Antibody Fv design against an acyl carrier protein

The target is an acyl carrier protein from Cyclobacterium xiamenense, and the binder is an antibody Fv with each chain numbered sequentially.

Target sequence: MGLQRQPMESKFIAIIGYVLELEEQTLELSDRFDAFPEWDSMAQLTLMSELKEKFAFAIEASELRSVETLGELYRRIQAETPKY

Starting design: VH: QVQLVQSGAEVAKPGTSVKLSCKASGYLGRNYIMQWVKQRPGQGLEWIGTILNSSNIAGYAQKFQGKATLTADKSSKTVYMHLSSLASEDSAVYYCARRPVRRVGREEYWGQGTSVTVSS VL: DIVMTQSHLSMSTSLGDPVSITCKASQDIKKNLAWYQQKPGQSPRRLIYSASNRAIGVPDRFTGSGAGTDFTFTISSVQAEDLAVYYCQQVYDLPLTFGGGTKLEIK

Folding the sequences together gives this model.
């Protein structure tokens, strides 16, 4: 597996690995949240907190639960992050 | 080794408010989730809400919206629950419980409970 | 809200006998279920998480099984100290609802 990640994507994947207690190297943006047994309401609250702290990105729990893949969430964060 | 110590028993009049505390001793990890649970005499456990200590992000059961407010003070390792507009149905034991955000400290810790009695 | 139903309010058993307590969720919660023990006058203690994983320090006579909507908690050989009320709790979606509890009595 080749890893060509931008700094912002690496930061995102590190947060996901922290929340789900998984090694970053096993995670890909195409992964589905619902494929992780660790993806429960507690993980979701933790992720919301980390995204707010690390990306200044706010998301409601209901909206977060509707996101299907890691990449979908990442793209939403990219769209709201000012350039620079 | 970790203990959750809750504030002492409260006796309050209807219509007043109380603020309960839950303080951690020992290491809890960088982030943790604190749950609050109500138990009326002779009744089962009822989930009130939860708060992540690092960000004050909280979720509540609908019946406790406007009744309970959770806040956290990271520097003192204390979580608070404010109960407003007290009524007789608020008479109960209130527990706090901590679940680590990460697998470190796999054990879930519970406070000893705080008795609240609402009487006229 | 996800309703968690424990069909038996109480159960009686003899020392050394097995016992099983059931919990039903009103919708699919996958394996996002915990089992708690509350002994008289004590705070609750989590015994099982993720439906079937024993918490640290929990004796192996306590087991959990199930997924989806139907869950079972089993004590393979009941001991005197197992006198308690047992609760299930779903951790799939807020609010994190409890079952009504099942009181285990020892003959």
């Amino acid at each position: 597996m080749g890893l060509q990640r931008q700094p912002m994507e690496s930061k995102f994947i590190a947060i996901i690995g922290y929340v789900l207690e998984l090694e970053e190297q096993t995670l890909e943006l195409s992964d589905r949240f619902d494929a992780f047994p660790e993806w429960d309401s507690m993980a979701q609250l933790t992720l919301m907190s980390e995204l707010k702290e690390k990306f200044a990105f706010a998301i409601e729990a209901s909206e977060l639960r509707s996101v299907e893949t890691l990449g979908e969430l990442y793209r939403r964060i990219q769209a709201e992050t000012p350039k620079y | 080794q970790v203990q959750l110590v809750q504030s002492g028993a409260e006796v309050a009049k209807p219509g007043t408010s109380v603020k309960l505390s839950c303080k951690a001793s020992g290491y809890l990890g960088r982030n943790y989730i604190m749950q609050w649970v109500k138990q009326r005499p002779g009744q089962g456990l009822e989930w009130i809400g939860t708060i992540l200590n690092s960000s004050n992000i909280a979720g509540y059961a609908q019946k406790f919206q406007g009744k309970a407010t959770l806040t956290a003070d990271k520097s003192s390792k204390t979580v608070y629950m404010h109960l407003s507009s007290l009524a007789s149905e608020d008479s109960a034991v209130y527990y706090c419980a901590r679940r680590p955000v990460r697998r470190v400290g796999r054990e879930e810790y519970w406070g000893q409970g705080t008795s609240v009695t609402v009487s006229s | 809200d996800i309703v968690m139903t424990q069909s038996h309010l109480s159960m009686s058993t003899s020392l050394g006998d097995p016992v099983s307590i059931t919990c039903k969720a009103s919708q699919d919660i996958k394996k996002n279920l915990a089992w708690y023990q509350q002994k008289p006058g004590q705070s609750p203690r989590r015994l099982i998480y993720s439906a079937s994983n024993r918490a640290i320090g929990v004796p192996d006579r306590f087991t959990g099984s199930g997924a989806g909507t139907d869950f079972t908690f089993t004590i393979s050989s009941v001991q005197a100290e197992d006198l308690a009320v047992y609760y299930c709790q779903q951790v799939y979606d807020l609010p994190l609802t409890f079952g009504g509890g099942t009181k285990l009595e020892i003959k």

The site centres on a helical stretch of the target from Ser41 to Ser49, which mixes polar side chains with hydrophobic Met42, Leu45 and Met48. Around it lie the acidic loop residues Glu21, Glu38 and Asp40, with Tyr18 and Arg65 on other helices. All structures, and whether each mutation helps or hurts binding, are computed rather than measured. Each step is compared with the parent, the best design so far. The first parent is the starting design, which cannot be placed reliably on the target.

Step 1. Heavy Leu52Val shortens a CDR-H2 side chain whose contacts in the parent are unknown. The mutation is predicted to be neutral and is not kept. The valine rests against target Leu45, so either aliphatic residue may serve here.

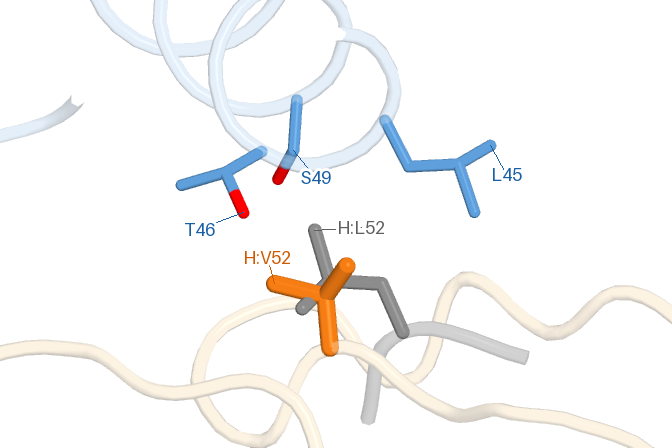
Heavy Leu52Val is shown with target Leu45, Thr46 and Ser49, with the old side chain gray, the new one orange and the target residues blue. These views use one predicted model apiece and draw its polar contacts as dashes; the text counts only contacts that most of the models share.

Step 2. Heavy Thr50Gly removes a CDR-H2 side chain, again with no known partner. It is predicted to be deleterious, and threonine stays. The variant has no dependable placement either; glycine might leave a cavity or loosen the base of the loop.

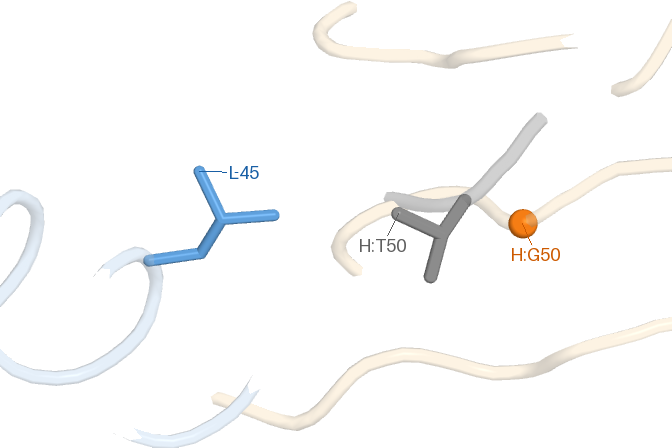
Heavy Thr50Gly is shown with target Leu45.

Step 3. Heavy Ile33Gly + light Lys30Glu + light Tyr92Phe alters CDR-H1, CDR-L1 and CDR-L3, where the parent's contacts are undefined. The combination is predicted to be deleterious and is dropped. No clear interface emerges. Losing a hydrophobic side chain or adding negative charge against an acidic site could each be costly, but neither is tested alone.

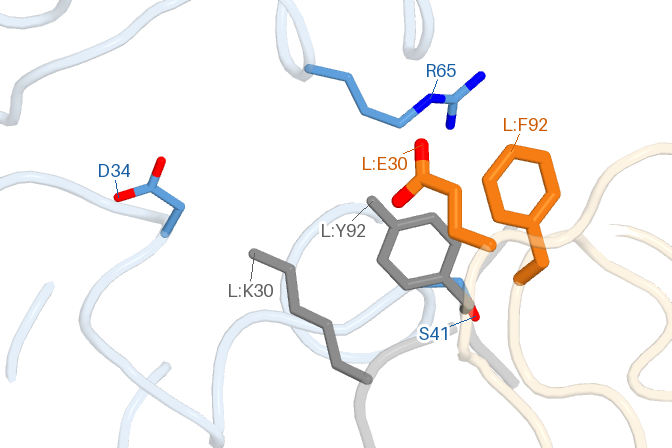
Light Tyr92Phe and light Lys30Glu appear with target Asp34, Ser41 and Arg65.

Step 4. Heavy Arg30Leu + heavy Asn31Tyr + heavy Ser54Arg makes CDR-H1 more hydrophobic and adds a long cation to CDR-H2, at positions with no established contacts. The predicted effect is deleterious, so the parent stands. The complex remains too uncertain to show why.

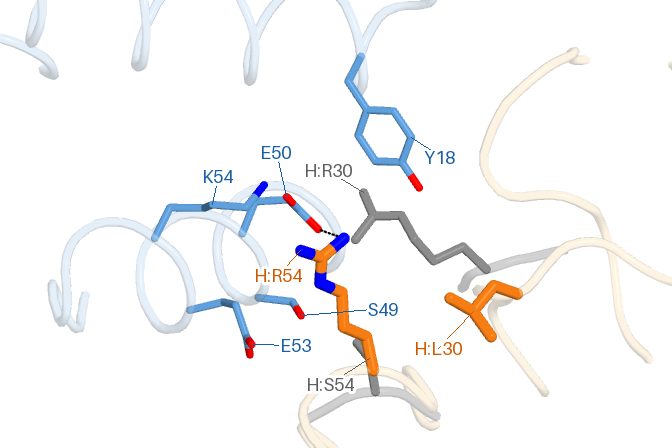
Heavy Ser54Arg and heavy Arg30Leu appear with target Tyr18, Ser49, Glu50, Glu53 and Lys54.

Step 5. Light Leu96Phe puts an aromatic ring in CDR-L3, replacing a leucine whose partners are unknown. This is predicted to be deleterious and is discarded. The ring may be too bulky, though there is no reliable complex in which to check.

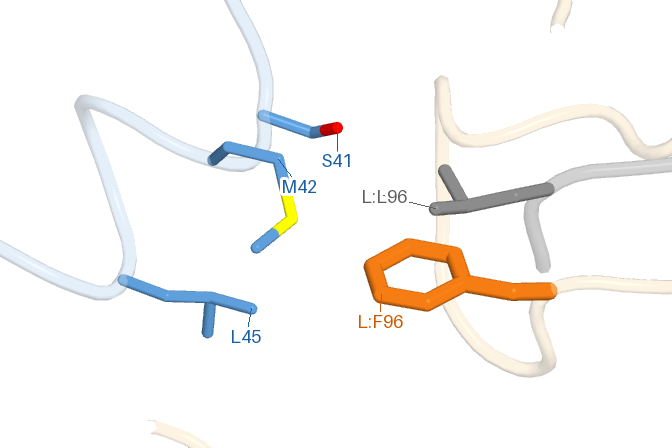
Light Leu96Phe is shown with target Ser41, Met42 and Leu45.

Step 6. Light Leu96His replaces the same leucine with a smaller, polar ring. It too is predicted to be deleterious, with the placement still unresolved. Leucine stays, and since rings of different polarity both fare worse, its aliphatic shape may be what matters.

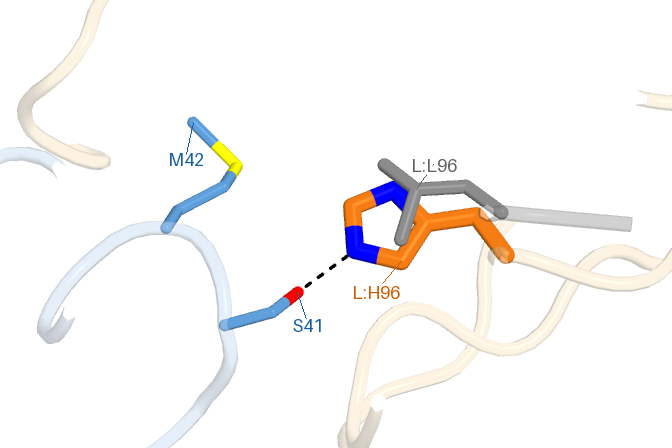
Light Leu96His is shown with target Ser41 and Met42.

Step 7. Light Asp93Ser removes a CDR-L3 charge that has no assigned partner. The change is predicted to be neutral and is left behind. Removing this charge is apparently not enough to settle the Fv on the target.

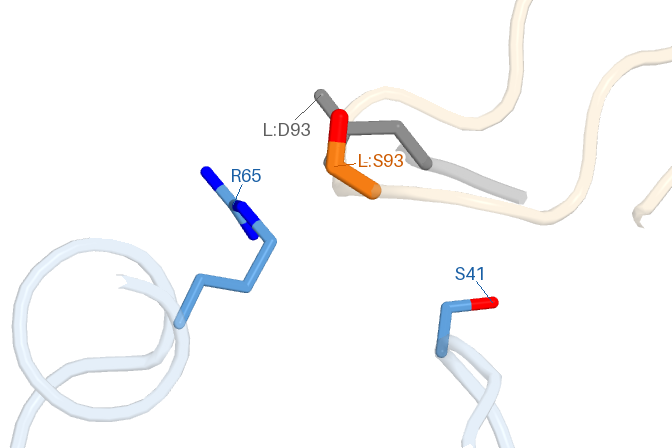
Light Asp93Ser appears with target Ser41 and Arg65.

Step 8. Heavy Arg30Lys + heavy Arg102Leu + light Tyr92Lys + light Asp93Gly redistributes charge across CDR-H1, CDR-H3 and CDR-L3, whose contacts are still unknown. Together they are predicted to be deleterious, and none is kept. Without a defined interface, the cause cannot be traced.

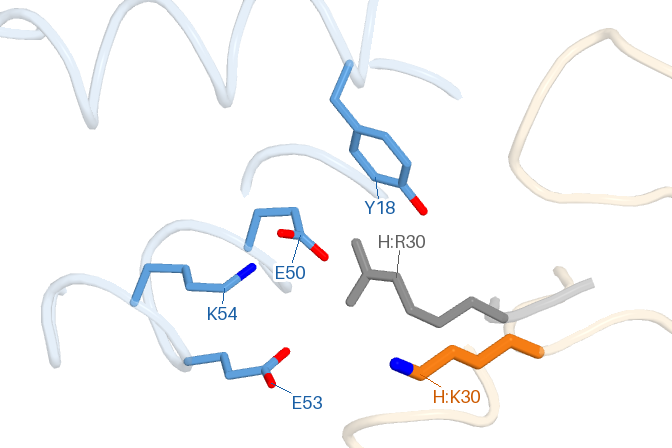
Heavy Arg30Lys is shown with target Tyr18, Glu50, Glu53 and Lys54.

Step 9. Heavy Arg99Thr + light Val91Asn + light Leu94Gln places uncharged polar residues at CDR-H3 and CDR-L3 positions with no known contacts. The set is predicted to be neutral, so the parent is retained. The variant does show an interface: heavy Thr99 lies against target Met42, while light Asn91 hydrogen-bonds to target Asp40 and pairs its backbone with that of target Ser41. Light Gln94 only grazes target Ser41 and Leu45. Gains and losses among the three may cancel.

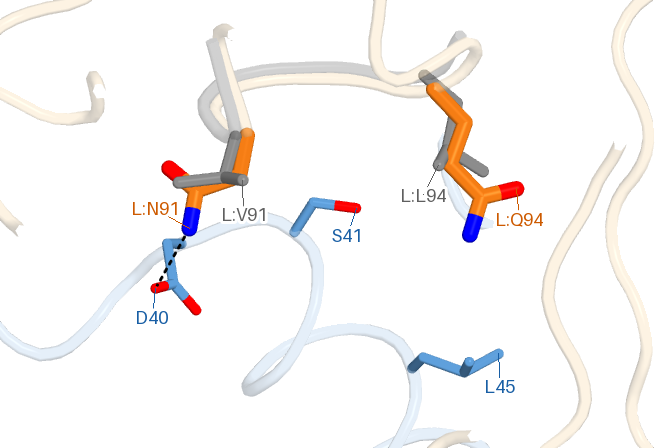
Light Val91Asn and light Leu94Gln appear with target Asp40, Ser41 and Leu45.

Step 10. Heavy Arg99Gln + light Asn32His + light Tyr92His changes CDR-H3, CDR-L1 and CDR-L3 of the still unplaced parent. The result is predicted to be beneficial and becomes the new parent. Heavy Gln99 meets target Met42. Light His32 hydrogen-bonds to the backbone of target Pro37 and leans on target Asp40, and the backbone of light His92 bonds to target Ser41. Both variants that replace heavy Arg99 reach target Met42, which suggests that a shorter, uncharged residue fits there, but the gain belongs to the three mutations jointly.

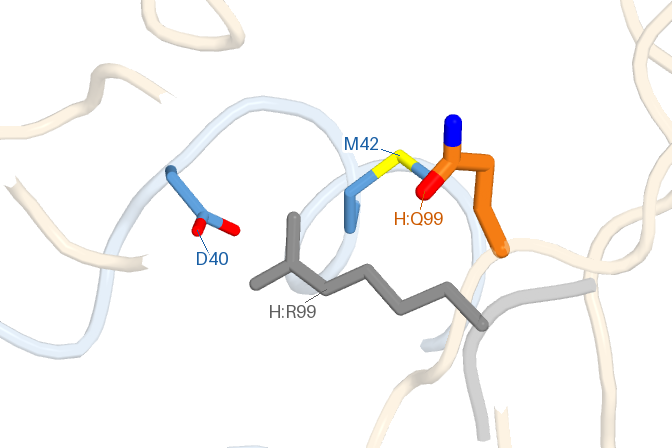
Heavy Arg99Gln is shown with target Asp40 and Met42.

Step 11. Heavy Ile33His + heavy Ser54Gly + heavy Ile57Asp + heavy Arg102Phe spans all three heavy CDRs. In the parent, heavy Ile33 covers target Met42 and Leu45, heavy Ser54 hydrogen-bonds to target Ser49, and heavy Ile57 touches target Met48. Heavy Arg102 holds target Glu21 through a salt bridge and a backbone hydrogen bond. The combination is predicted to be strongly deleterious and is rejected. The defined placement is lost, plausibly because polar groups now face the hydrophobic patch and the salt bridge cannot form.

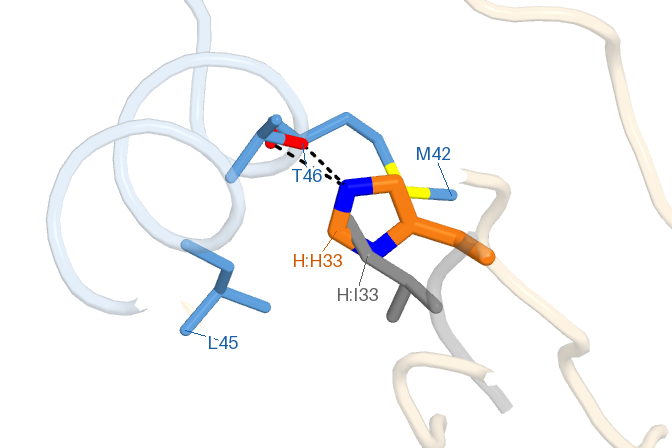
Heavy Ile33His is shown with target Met42, Leu45 and Thr46.

Step 12. Heavy Gln99Leu + heavy Arg102Lys + light His32Leu + light Leu94Phe replaces residues that meet, respectively, target Met42, Glu21, the Pro37 and Asp40 pair, and, faintly, Ser41 and Leu45. The predicted effect is strongly deleterious, and the parent is unchanged. The Fv again has no reliable position. Leucine cannot make the side-chain hydrogen bond of light His32, and lysine may not reproduce arginine's geometry, but any of the four could be responsible.

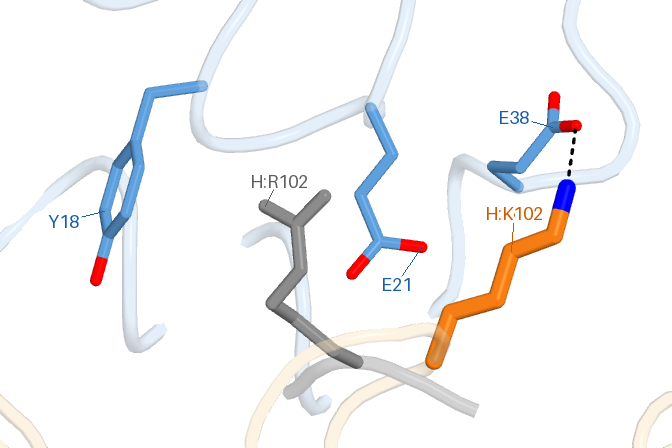
Heavy Arg102Lys appears with target Tyr18, Glu21 and Glu38.

Step 13. Light Asp93Asn turns an acid into an amide. The aspartate forms a salt bridge with target Arg65, and its backbone bonds to target Ser41. This mutation is predicted to be beneficial and is carried forward. Asparagine gives up both bonds but stays against target Arg65 and gains a hydrogen bond to target Gln44. Elsewhere, heavy Arg30 loses its contacts with target Tyr18 and Glu50, along with an unfavorable approach to target Lys54. Serine was neutral here in an earlier parent, so the amide's reach and bonding may matter more than charge removal alone.

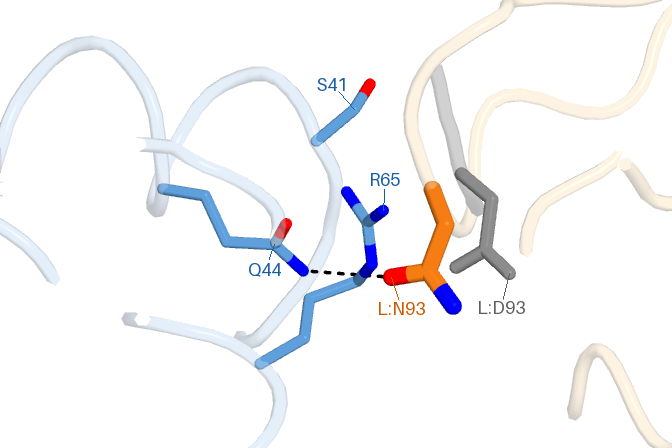
Light Asp93Asn is shown with target Ser41, Gln44 and Arg65.

Step 14. Light Val91Tyr enlarges a CDR-L3 residue that engages target Ser41 only through its backbone. Predicted to be beneficial, it joins the parent. Tyrosine preserves those hydrogen bonds and adds packing against target Asp40, while light Leu94 settles onto target Ser41. The ring probably fills space that valine leaves open.

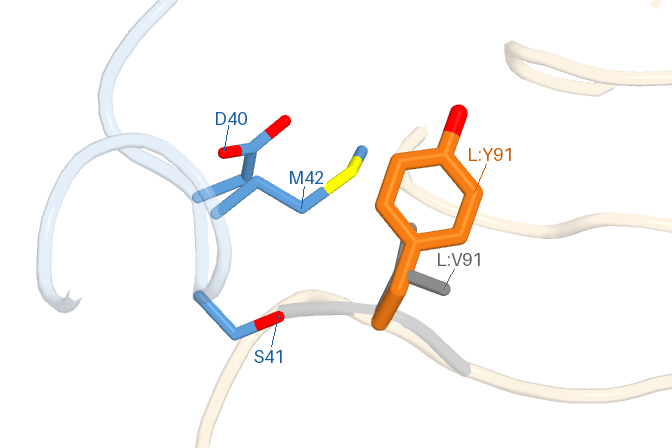
Light Val91Tyr appears with target Asp40, Ser41 and Met42.

Step 15. Heavy Ile57Thr makes a CDR-H2 residue lying on target Met48 and Ser49 smaller and more polar. It is predicted to be deleterious, and the parent stands. Threonine keeps both contacts and adds target Leu45. Heavy Gln99 gains a hydrogen bond to target Ser41, and heavy Arg102 gains one to the target Val19 backbone plus a salt bridge to target Asp40. However, packing is lost between heavy Arg102 and target Glu21, and between light Tyr91 and target Asp40. Those losses may outweigh the gains, though the contacts give no clear explanation.

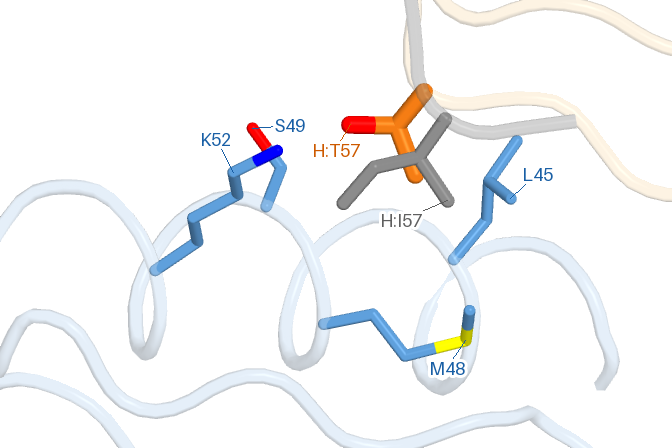
Heavy Ile57Thr is shown with target Leu45, Met48, Ser49 and Lys52.

Step 16. Heavy Gly29Pro + heavy Ile57Thr + heavy Ala58Thr + light Leu94Ile repeats that mutation with three others. Heavy Gly29 in CDR-H1 and heavy Ala58 in CDR-H2 make no consistent target contact; light Leu94 touches target Ser41 and Leu45 and bonds through its backbone to target Arg65. The set is predicted to be beneficial and is adopted. Light Ile94 keeps those contacts and reaches target Ala61. Heavy Thr57 packs as in step 15, heavy Thr58 brushes target Leu45 and Met48, and heavy Arg102 gains contact with target Tyr18. Heavy Pro29 stays off the target but may stiffen its loop. Since heavy Ile57Thr alone is deleterious, the gain presumably depends on one or more of its companions.

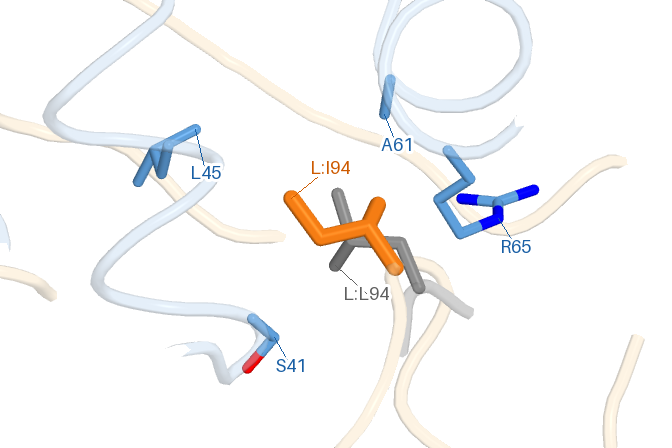
Light Leu94Ile appears with target Ser41, Leu45, Ala61 and Arg65.

The best design is that of step 16, which is predicted to bind far better than the start and has a confidently modelled interface. It carries heavy Gly29Pro + Ile57Thr + Ala58Thr + Arg99Gln and light Asn32His + Val91Tyr + Tyr92His + Asp93Asn + Leu94Ile.

Final design: VH: QVQLVQSGAEVAKPGTSVKLSCKASGYLPRNYIMQWVKQRPGQGLEWIGTILNSSNTTGYAQKFQGKATLTADKSSKTVYMHLSSLASEDSAVYYCARQPVRRVGREEYWGQGTSVTVSS VL: DIVMTQSHLSMSTSLGDPVSITCKASQDIKKHLAWYQQKPGQSPRRLIYSASNRAIGVPDRFTGSGAGTDFTFTISSVQAEDLAVYYCQQYHNIPLTFGGGTKLEIK

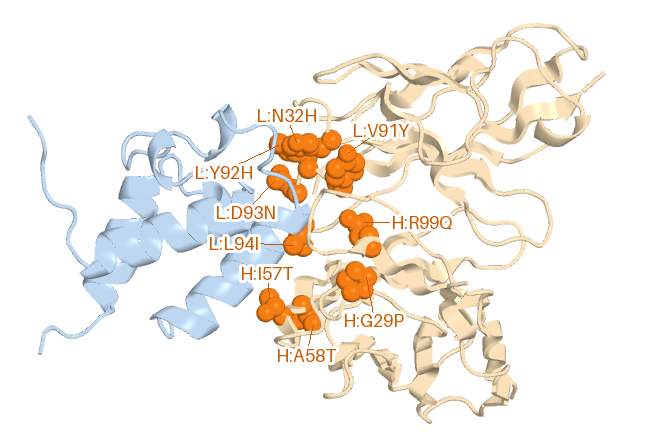
The whole final complex is shown with the target pale blue, the binder pale orange and the side chains that differ from the start as orange spheres.

The predictions favor a binder that covers target Met42 and Leu45 with uncharged side chains: aliphatic heavy Ile33, heavy Leu52 and light Ile94, supported by heavy Thr50, heavy Gln99 and the ring of light Tyr91. Beside this patch, they favor CDR-L3 backbone bonds to target Ser41, an amide at light 93 for target Gln44, and a hydrogen-bond donor such as light His32 for the target Pro37 backbone. The acidic edge is met by heavy Arg102 and Arg103, which form salt bridges with target Glu21 and Asp40, respectively.

The predictions disfavor glycine at heavy 50, phenylalanine or histidine at light 96, and threonine at heavy 57 on its own. Every combination replacing heavy Ile33 or heavy Arg102 is also predicted to be deleterious, so both are best preserved, although neither is tested alone.